# Editing a nanobody against an XRE-family transcriptional regulator

A leucine set among arginines marks this helical site on a Streptosporangiaceae transcriptional regulator with an XRE-family helix-turn-helix domain. All structures and outcomes described here come from computation rather than measurement.

Target sequence: MTTRQVVAPGRLNQNPKAVRRQRLIAGLSQKALAEKAGVSANHMCNIERGHRSASVEMLHRIATALECDIEGLLAE

Starting nanobody: QVQLVESGGGLVQAGGSLRLSCAASGRTFGIELMGWFRQAPGKEREFVAVVDWDDGSPDYAHSVKGRFTISRDNAKNTVYLQMNSLKPEDTAVYYCAVFRRDSSGRDYRYWGQGTQVTVSS

Predicted complex (target, then binder):
Amino acid sequence: MTTRQVVAPGRLNQNPKAVRRQRLIAGLSQKALAEKAGVSANHMCNIERGHRSASVEMLHRIATALECDIEGLLAE
Amino acid sequence: QVQLVESGGGLVQAGGSLRLSCAASGRTFGIELMGWFRQAPGKEREFVAVVDWDDGSPDYAHSVKGRFTISRDNAKNTVYLQMNSLKPEDTAVYYCAVFRRDSSGRDYRYWGQGTQVTVSS
């Protein structure tokens, strides 16, 4: 299993900083948001750090858990 | 601990303007966001605006976009909310909020005591 090595930077579906911002606004820990959205805590952490792209369907679940519009979480 | 001191609330006619300010003191290392929430009688506290402490980018609740402007003065650990075109529905207690992260990565949220904004028709 190779580490994340030279992969041309793919576009993230999310804006990682916006995801973190909306989570903080909602008053949720990463673990609480992950549980509410049905994703692993590790995956949630990587989405916020920009180390992993969230699928559009996953971002819908995250937006629902945060009670915000998905458009606020998307990369520009 | 973080101490938050709000000012600038008051009574104003519809269409008028107010400017709120909030200064943070105490353990202010690691501030990530500062901003404002509000709570009208009988309603839940709702988000109004925040500003990113590093790059100054703002985010607003839909109901206030175009009418409210948030800004910051990092040197004074102070956030401002310029509220224009005020409507009776903006009547609420406005709470300053600080989102801070310590050196171990733990997140904290602090609230001010609130300042009353009343918009009469």
């Amino acid at each position: 299993m190779t580490t994340r090595q030279v992969v041309a930077p793919g576009r993230l579906n999310q804006n990682p900083k916006a995801v973190r911002r909306q989570r903080l606004i909602a008053g949720l820990s990463q673990k609480a948001l992950a549980e509410k959205a049905g994703v692993s805590a590790n995956h949630m952490c990587n989405i916020e750090r920009g180390h992993r792209s969230a699928s559009v369907e996953m971002l819908h679940r995250i937006a629902t858990a945060l009670e915000c519009d998905i458009e606020g979480l998307l990369a520009e | 601990q973080v101490q938050l001191v709000e000012s600038g609330g008051g009574l104003v006619q519809a269409g008028g303007s107010l400017r709120l300010s909030c200064a943070a003191s105490g353990r202010t290392f690691g501030i990530e966001l500062m901003g404002w929430f509000r709570q009208a009688p009988g309603k839940e506290r709702e988000f109004v605006a925040v500003v990113d402490w590093d790059d100054g980018s703002p985010d607003y609740a839909h109901s206030v976009k175009g009418r409210f402007t948030i800004s910051r003065d990092n040197a004074k650990n102070t956030v401002y909310l310029q509220m224009n075109s005020l409507k009776p529905e903006d009547t609420a207690v406005y709470y300053c909020a600080v989102f801070r992260r310590d050196s171990s990565g733990r997140d904290y949220r602090y609230w001010g005591q609130g300042t009353q904004v009343t918009v009469s028709s």

Numbering is sequential along each chain, not by an antibody scheme. At the start, the binder's Leu33, Phe99 and Asp107 rest against that leucine, target Leu24, while framework Phe37 and Phe47 cover target Ile25. Acidic binder residues pair with the target's Lys17, Arg20, Arg21 and Arg23. Every edit is made in the binder, and each design is compared with its parent, the best design so far.

## Design 1: valine 50 to isoleucine, aspartate 59 to tyrosine, phenylalanine 99 to proline

In simulations of the complex, this variant is predicted to bind less favorably than the parent. In CDR2, Ile50 extends to target Ile25, but Tyr59 replaces the salt bridge to target Arg21 with a hydrogen bond and lets go of target Gln22. Pro99 in CDR3 keeps target Leu24 and adds a backbone hydrogen bond to target Arg20. The pose shifts, and lost charge pairing may outweigh the gains. The starting design remains the parent.

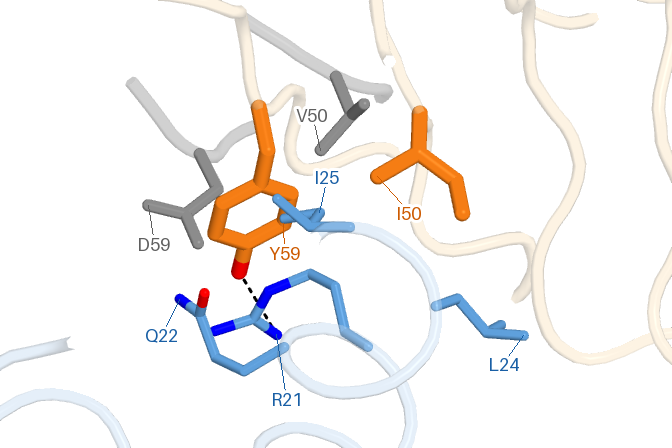
Aspartate 59 to tyrosine and valine 50 to isoleucine near target Arg21, Gln22, Leu24 and Ile25, with old side chains gray, new ones orange and target residues blue. In every panel, a dashed line is a polar contact in that particular model; the text follows the consensus of the predictions, so the two can differ.

## Design 2: leucine 33 to phenylalanine, arginine 100 to proline, serine 103 to glutamine, tyrosine 108 to arginine

These edits together are predicted to enhance affinity. Phe33 in CDR1 keeps the leucine's contacts with target Arg21 and Leu24 and also reaches target Lys17; a broad ring suits the long hydrocarbon stems of basic side chains. In CDR3, Pro100 grazes target Arg20, Gln103 and Arg108 make no lasting contact, and Arg101 leaves its like-charge encounter with target Arg20. No single edit can be credited, and all four pass into the new parent.

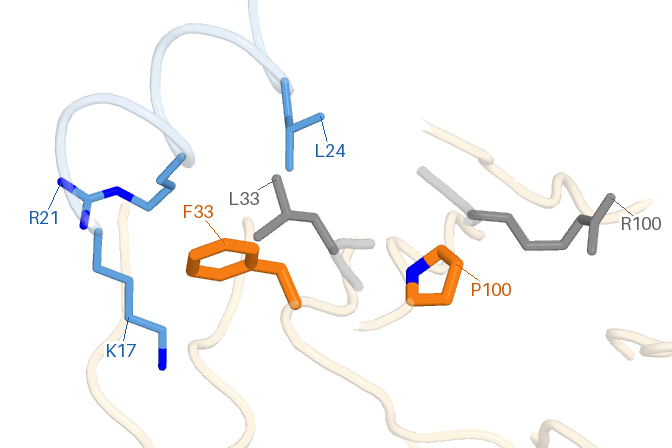
Leucine 33 to phenylalanine and arginine 100 to proline, with target Lys17, Arg21 and Leu24.

## Design 3: glycine 30 to serine, glutamate 32 to tyrosine, phenylalanine 33 to leucine, aspartate 54 to arginine

Introduced into the parent, this set is a large setback for predicted binding. Tyr32 in CDR1 lies on target Leu24, giving up the glutamate's salt bridge to target Arg20. Leu33 retains only target Arg21, and Arg54 in CDR2 cannot pair with target Lys17 as the aspartate does. Position 30 stays clear of the target. Stripping acids and packing from a positive surface probably explains the decline.

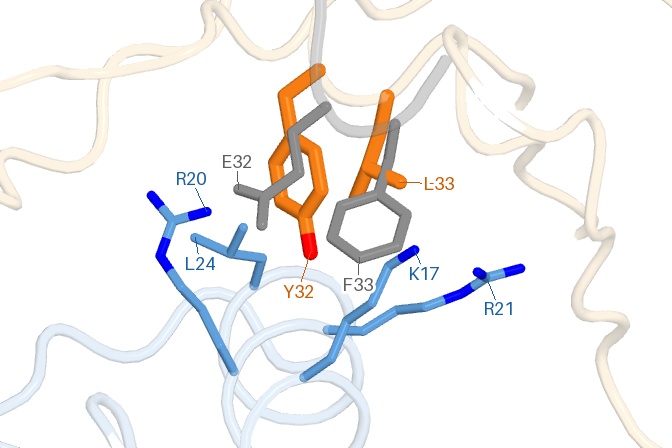
Glutamate 32 to tyrosine and phenylalanine 33 to leucine, with target Lys17, Arg20, Arg21 and Leu24.

## Design 4: aspartate 59 to tyrosine, aspartate 102 to tryptophan, glutamine 103 to tyrosine, aspartate 107 to serine

These changes seem to hurt modelled binding. Trp102 in CDR3 finds new packing on target Gln30, Cys45 and Arg49, while Tyr103 stays free. However, Tyr59 loses the salt bridge to target Arg21, and Ser107 abandons target Arg20, Arg23 and Leu24. The added aromatic surface apparently does not repay the lost ion pairs.

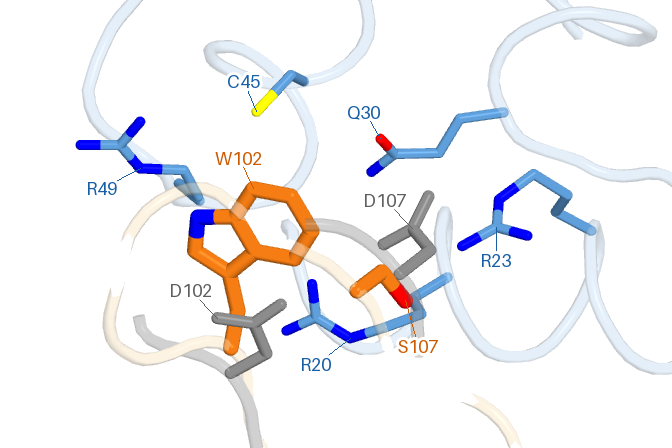
Aspartate 107 to serine and aspartate 102 to tryptophan, with the old binder laid onto the new pose beside target Arg20, Arg23, Gln30, Cys45 and Arg49.

## Design 5: phenylalanine 33 to leucine, serine 104 to threonine, arginine 108 to tyrosine

The simulated complex is less favorable than the parent's. Leu33 falls short of target Lys17, and binder Asp59 loses its salt bridge to target Arg21. Positions 104 and 108 make no steady contact before or after, so the smaller side chain at 33 is the likeliest cause.

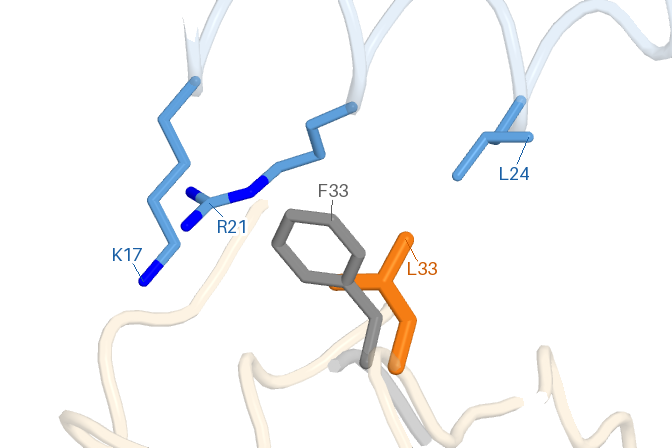
Phenylalanine 33 to leucine, with target Lys17, Arg21 and Leu24.

## Design 6: phenylalanine 33 to serine, aspartate 52 to tyrosine, aspartate 59 to arginine, aspartate 102 to glutamate

This combination is predicted to lower affinity sharply. No reliable binding arrangement emerges, so new contacts cannot be described. The edits remove the ring at 33 and the CDR2 acids paired with target Lys17 and Arg21, and Arg59 would be expected to repel the latter. Glu102 keeps the charge of a residue that only brushes target Arg20.

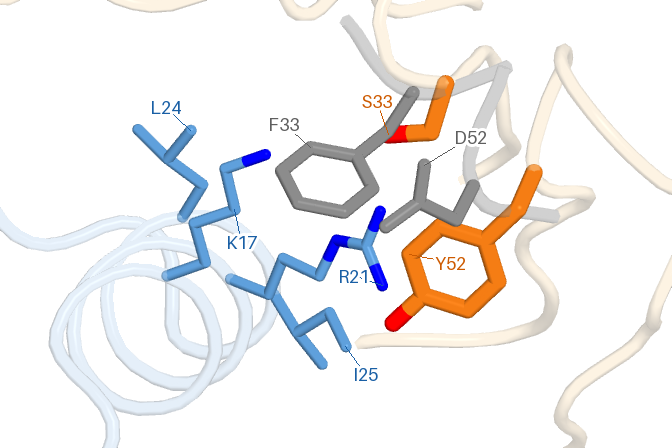
Aspartate 52 to tyrosine and phenylalanine 33 to serine, with target Lys17, Arg21, Leu24 and Ile25.

## Design 7: valine 50 to isoleucine, serine 104 to threonine

In this binder, the pair is an improvement for predicted binding. Ile50, one carbon larger than valine, keeps target Arg21 and reaches target Ile25, plausibly filling out the hydrophobic center. Thr104 only skims target Arg49, but the backbones of binder Pro100 and Gln103 now hydrogen-bond to target Arg20 and Arg49, respectively. Both edits appear earlier in less favorable designs, so a useful edit can be masked by its companions. This design becomes the parent.

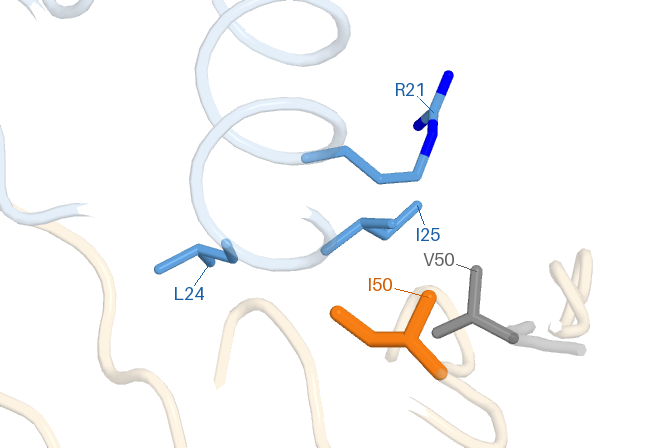
Valine 50 to isoleucine, with target Arg21, Leu24 and Ile25.

## Design 8: isoleucine 50 to glutamine, aspartate 54 to alanine, phenylalanine 99 to valine

These changes appear to hurt computed binding severely. Polar Gln50 makes only glancing contact with target Arg21, Leu24 and Ile25, and Ala54 drops the salt bridge to target Lys17. Val99 still meets target Leu24, but has less surface to offer. The backbone hydrogen bonds of binder Pro100 and Gln103 also disappear, consistent with a loosened center.

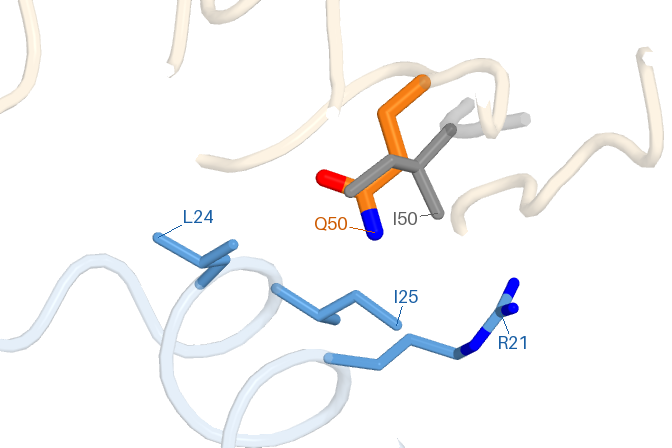
Isoleucine 50 to glutamine, with target Arg21, Leu24 and Ile25.

## Design 9: aspartate 54 to threonine, aspartate 59 to glycine, aspartate 107 to glutamate

This variant is predicted to bind less favorably than the parent, and its pose shifts. Thr54 leaves target Lys17, and Gly59 has no side chain to pair with target Arg21 or pack on Ile25. Glu107 keeps its charge yet moves from target Arg20 and Arg23 to Gly27, Leu28 and Ser29, suggesting that length matters here as well.

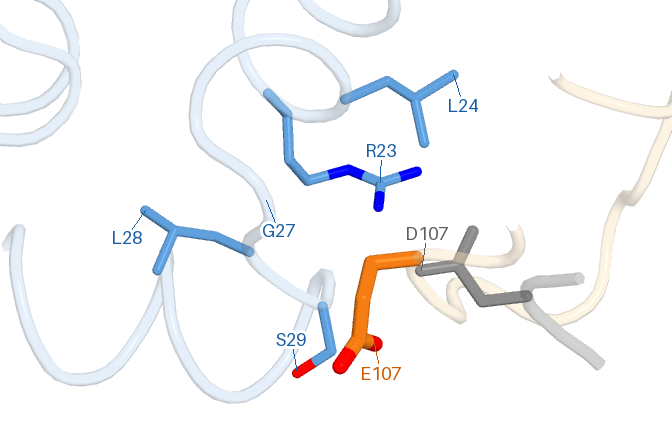
Aspartate 107 to glutamate, with the old binder laid onto the new pose beside target Arg23, Leu24, Gly27, Leu28 and Ser29.

## Design 10: aspartate 52 to glutamate, aspartate 102 to asparagine

The model classes this pair as affinity-lowering. The longer Glu52 keeps the salt bridge to target Lys17 and adds one to Arg21, while Asn102 packs on target Arg49 as the aspartate does. These contacts do not explain the decline, though removing a negative charge beside an arginine may contribute.

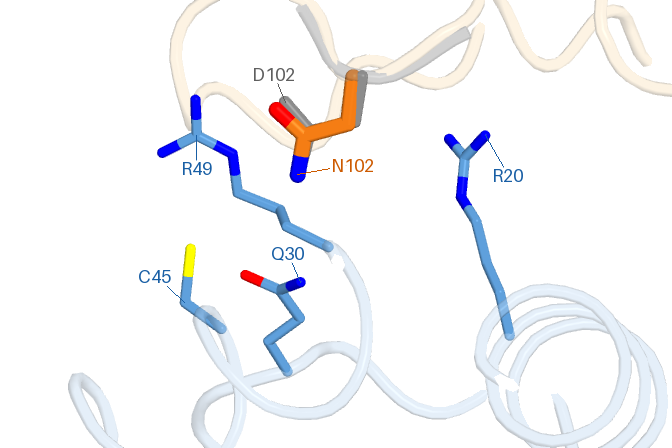
Aspartate 102 to asparagine, with target Arg20, Gln30, Cys45 and Arg49.

## Design 11: arginine 101 to valine, glycine 105 to isoleucine, aspartate 107 to asparagine, arginine 108 to asparagine

Together, these CDR3 edits are a major setback for predicted binding. Val101 removes a positive charge near target Lys17, but neutral Asn107 loses the salt bridges to target Arg20 and Arg23. Ile105 lacks the glycine's light contact with target Gln30, Cys45 and Arg49, and Asn108 merely grazes target Arg23. The loop seems to lose its anchor.

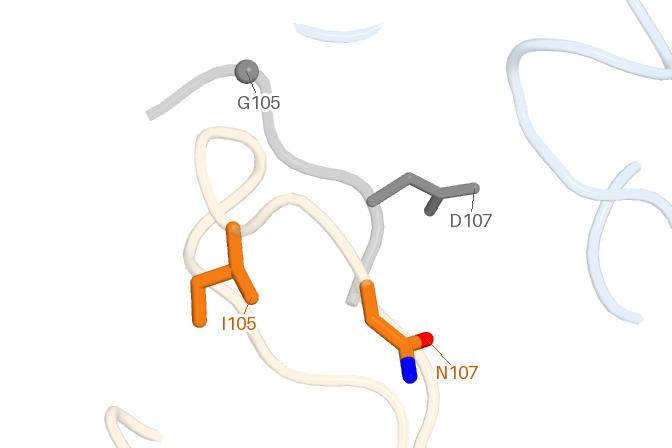
Aspartate 107 to asparagine and glycine 105 to isoleucine, with the old binder laid onto the new pose and no target residue close enough to draw.

## Design 12: aspartate 59 to glycine, glycine 105 to proline

The two changes seem to hurt modelled binding greatly. Gly59 gives up target Arg21 and Ile25. Pro105 makes no lasting contact, and the backbone hydrogen bonds of binder Pro100 and Gln103 vanish. Proline may forbid a loop shape that glycine allows, although the edits cannot be separated.

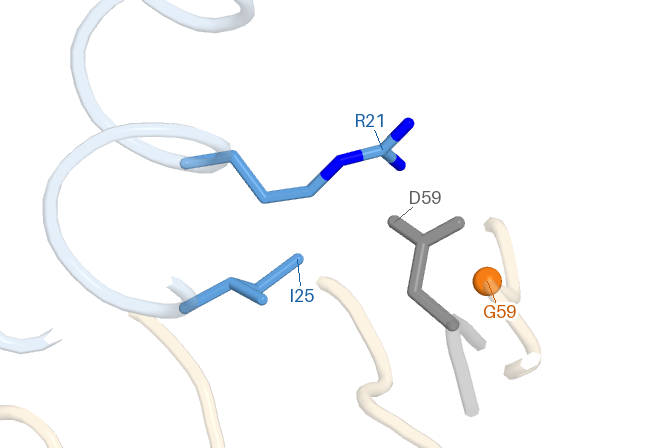
Aspartate 59 to glycine, with target Arg21 and Ile25.

## Design 13: aspartate 52 to glutamate, aspartate 102 to asparagine, aspartate 107 to asparagine

The variant is computed to bind far less favorably than the parent. Glu52 again pairs with target Lys17 and Arg21, but Asn102 leaves target Arg49, and Asn107 trades the salt bridges to target Arg20 and Arg23 for a hydrogen bond to Arg23. Only Asn107 distinguishes this design from design 10, so the steeper decline points to the charge at 107.

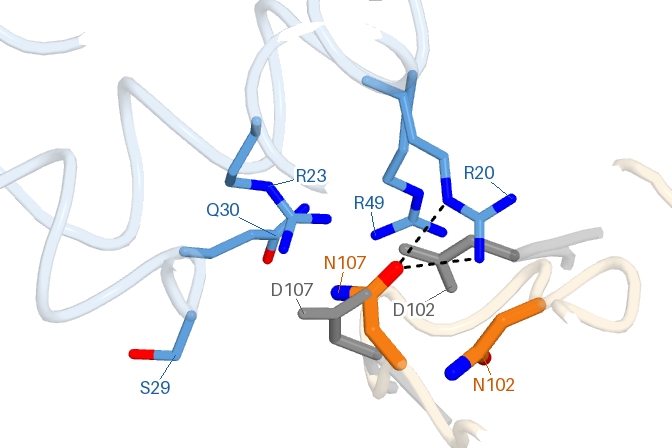
Aspartate 107 and aspartate 102, each to asparagine, with target Arg20, Arg23, Ser29, Gln30 and Arg49.

## Design 14: aspartate 54 to asparagine, arginine 108 to proline, arginine 109 to alanine

This set is computed to be affinity-enhancing. Pro108 forms a backbone hydrogen bond to target Arg20, which the arginine only brushes. Ala109 gives up packing on target Leu24 but removes a like charge near target Arg23, and binder Ile50 now contacts that leucine. Asn54 loses the salt bridge to target Lys17, which is therefore dispensable in this setting. Less repulsion and a stiffer CDR3 may account for the gain. All three edits enter the parent.

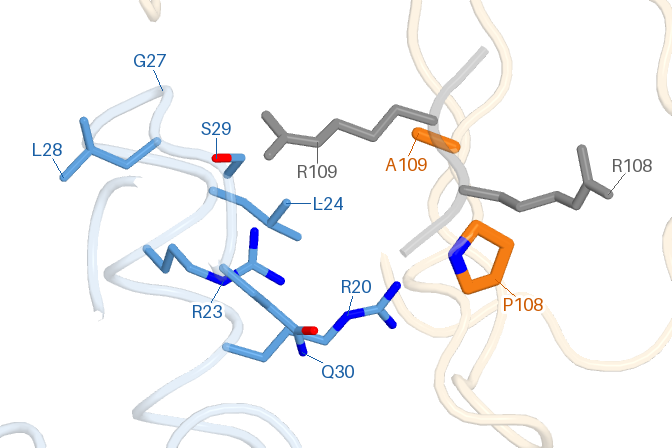
Arginine 109 to alanine and arginine 108 to proline, with target Arg20, Arg23, Leu24 and Gly27 through Gln30.

## Design 15: phenylalanine 33 to leucine, aspartate 107 to glutamate, proline 108 to tyrosine

Introduced together, these edits set predicted binding far back. Leu33 keeps target Arg21 but loses Lys17 and Leu24. Glu107 again fails to pair with target Arg20 and Arg23, and Tyr108 exchanges the backbone hydrogen bond to Arg20 for faint contact with target Leu24 and Ser29. Losses in both CDR1 and CDR3 probably add up.

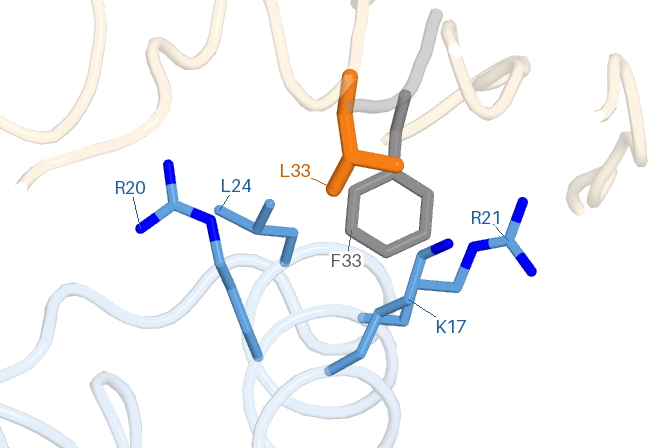
Phenylalanine 33 to leucine, with target Lys17, Arg20, Arg21 and Leu24.

## Design 16: phenylalanine 33 to leucine, aspartate 52 to tyrosine

This pair appears to hurt computed binding badly. The binder adopts a different pose, with Leu33 touching only target Leu24. Tyr52 hydrogen-bonds to target Arg20, replacing the aspartate's salt bridges to target Lys17 and Arg21. The ring and the acid may jointly hold those two basic residues in register.

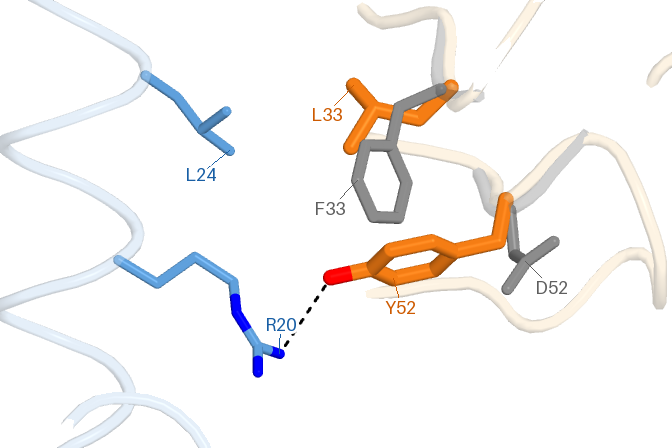
Phenylalanine 33 to leucine and aspartate 52 to tyrosine, with the old binder laid onto the new pose beside target Arg20 and Leu24.

## Design 17: phenylalanine 33 to leucine, phenylalanine 99 to leucine

In simulations, this variant is predicted to bind much less favorably than the parent and settles into no dependable pose. Both rings cover target Leu24 in the parent. Leucine preserves their hydrophobicity, so size and flat shape are probably what is missing.

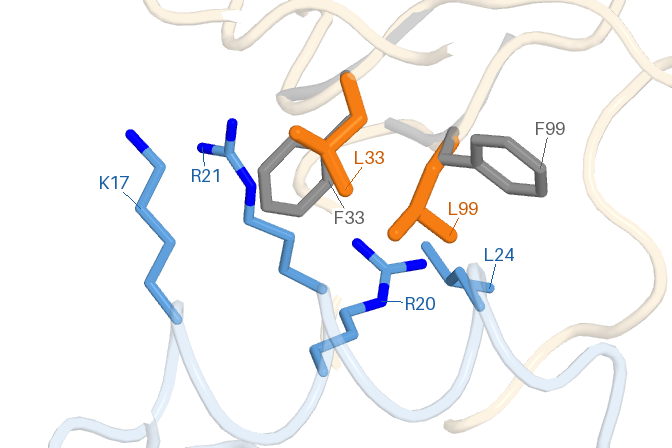
Phenylalanine 33 and phenylalanine 99, each to leucine, with the variant laid onto the parent's pose beside target Lys17, Arg20, Arg21 and Leu24.

## The final design

Design 14 is the best overall, with a confidently modelled interface and predicted binding far better than at the start. It carries the edits of designs 2, 7 and 14, which leave Phe33, Ile50, Asn54, Pro100, Gln103, Thr104, Pro108 and Ala109.

Final sequence: QVQLVESGGGLVQAGGSLRLSCAASGRTFGIEFMGWFRQAPGKEREFVAIVDWNDGSPDYAHSVKGRFTISRDNAKNTVYLQMNSLKPEDTAVYYCAVFPRDQTGRDPAYWGQGTQVTVSS

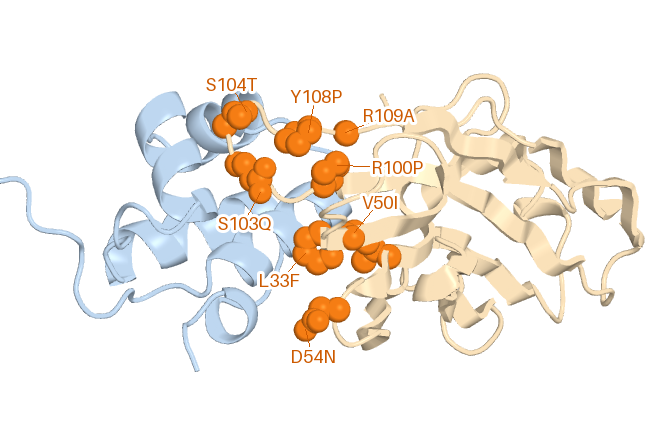
The final complex, with the target pale blue, the binder pale orange and side chains that differ from the start as orange spheres.

## What the target wants from a binder

The predictions favor a hydrophobic center ringed by acids. Binder Phe33 and Phe99 cover target Leu24, with Phe33 also spanning target Lys17 and Arg21, while binder Ile50 and Phe47 cover target Ile25. Around them, binder Glu32 pairs with target Arg20, Asp52 with Lys17 and Arg21, Asp59 with Arg21, and Asp107 with Arg20 and Arg23. The case for a negative charge is clearest at 107, whereas 54 can be neutral. In CDR3, the favored design has prolines at 100 and 108 whose backbones bond to target Arg20, and the backbone at 102 and 103 bonds to target Arg49.

The predictions disfavor smaller side chains at 33 and 99, glutamine at 50, loss of the acids at 32, 52, 59 or 107, and replacement of Gly105. Designs with glutamate at 52 or 107 also fare worse, and positive charge facing the target's arginines appears best avoided. Because the edits come in groups, most of these preferences remain inferences.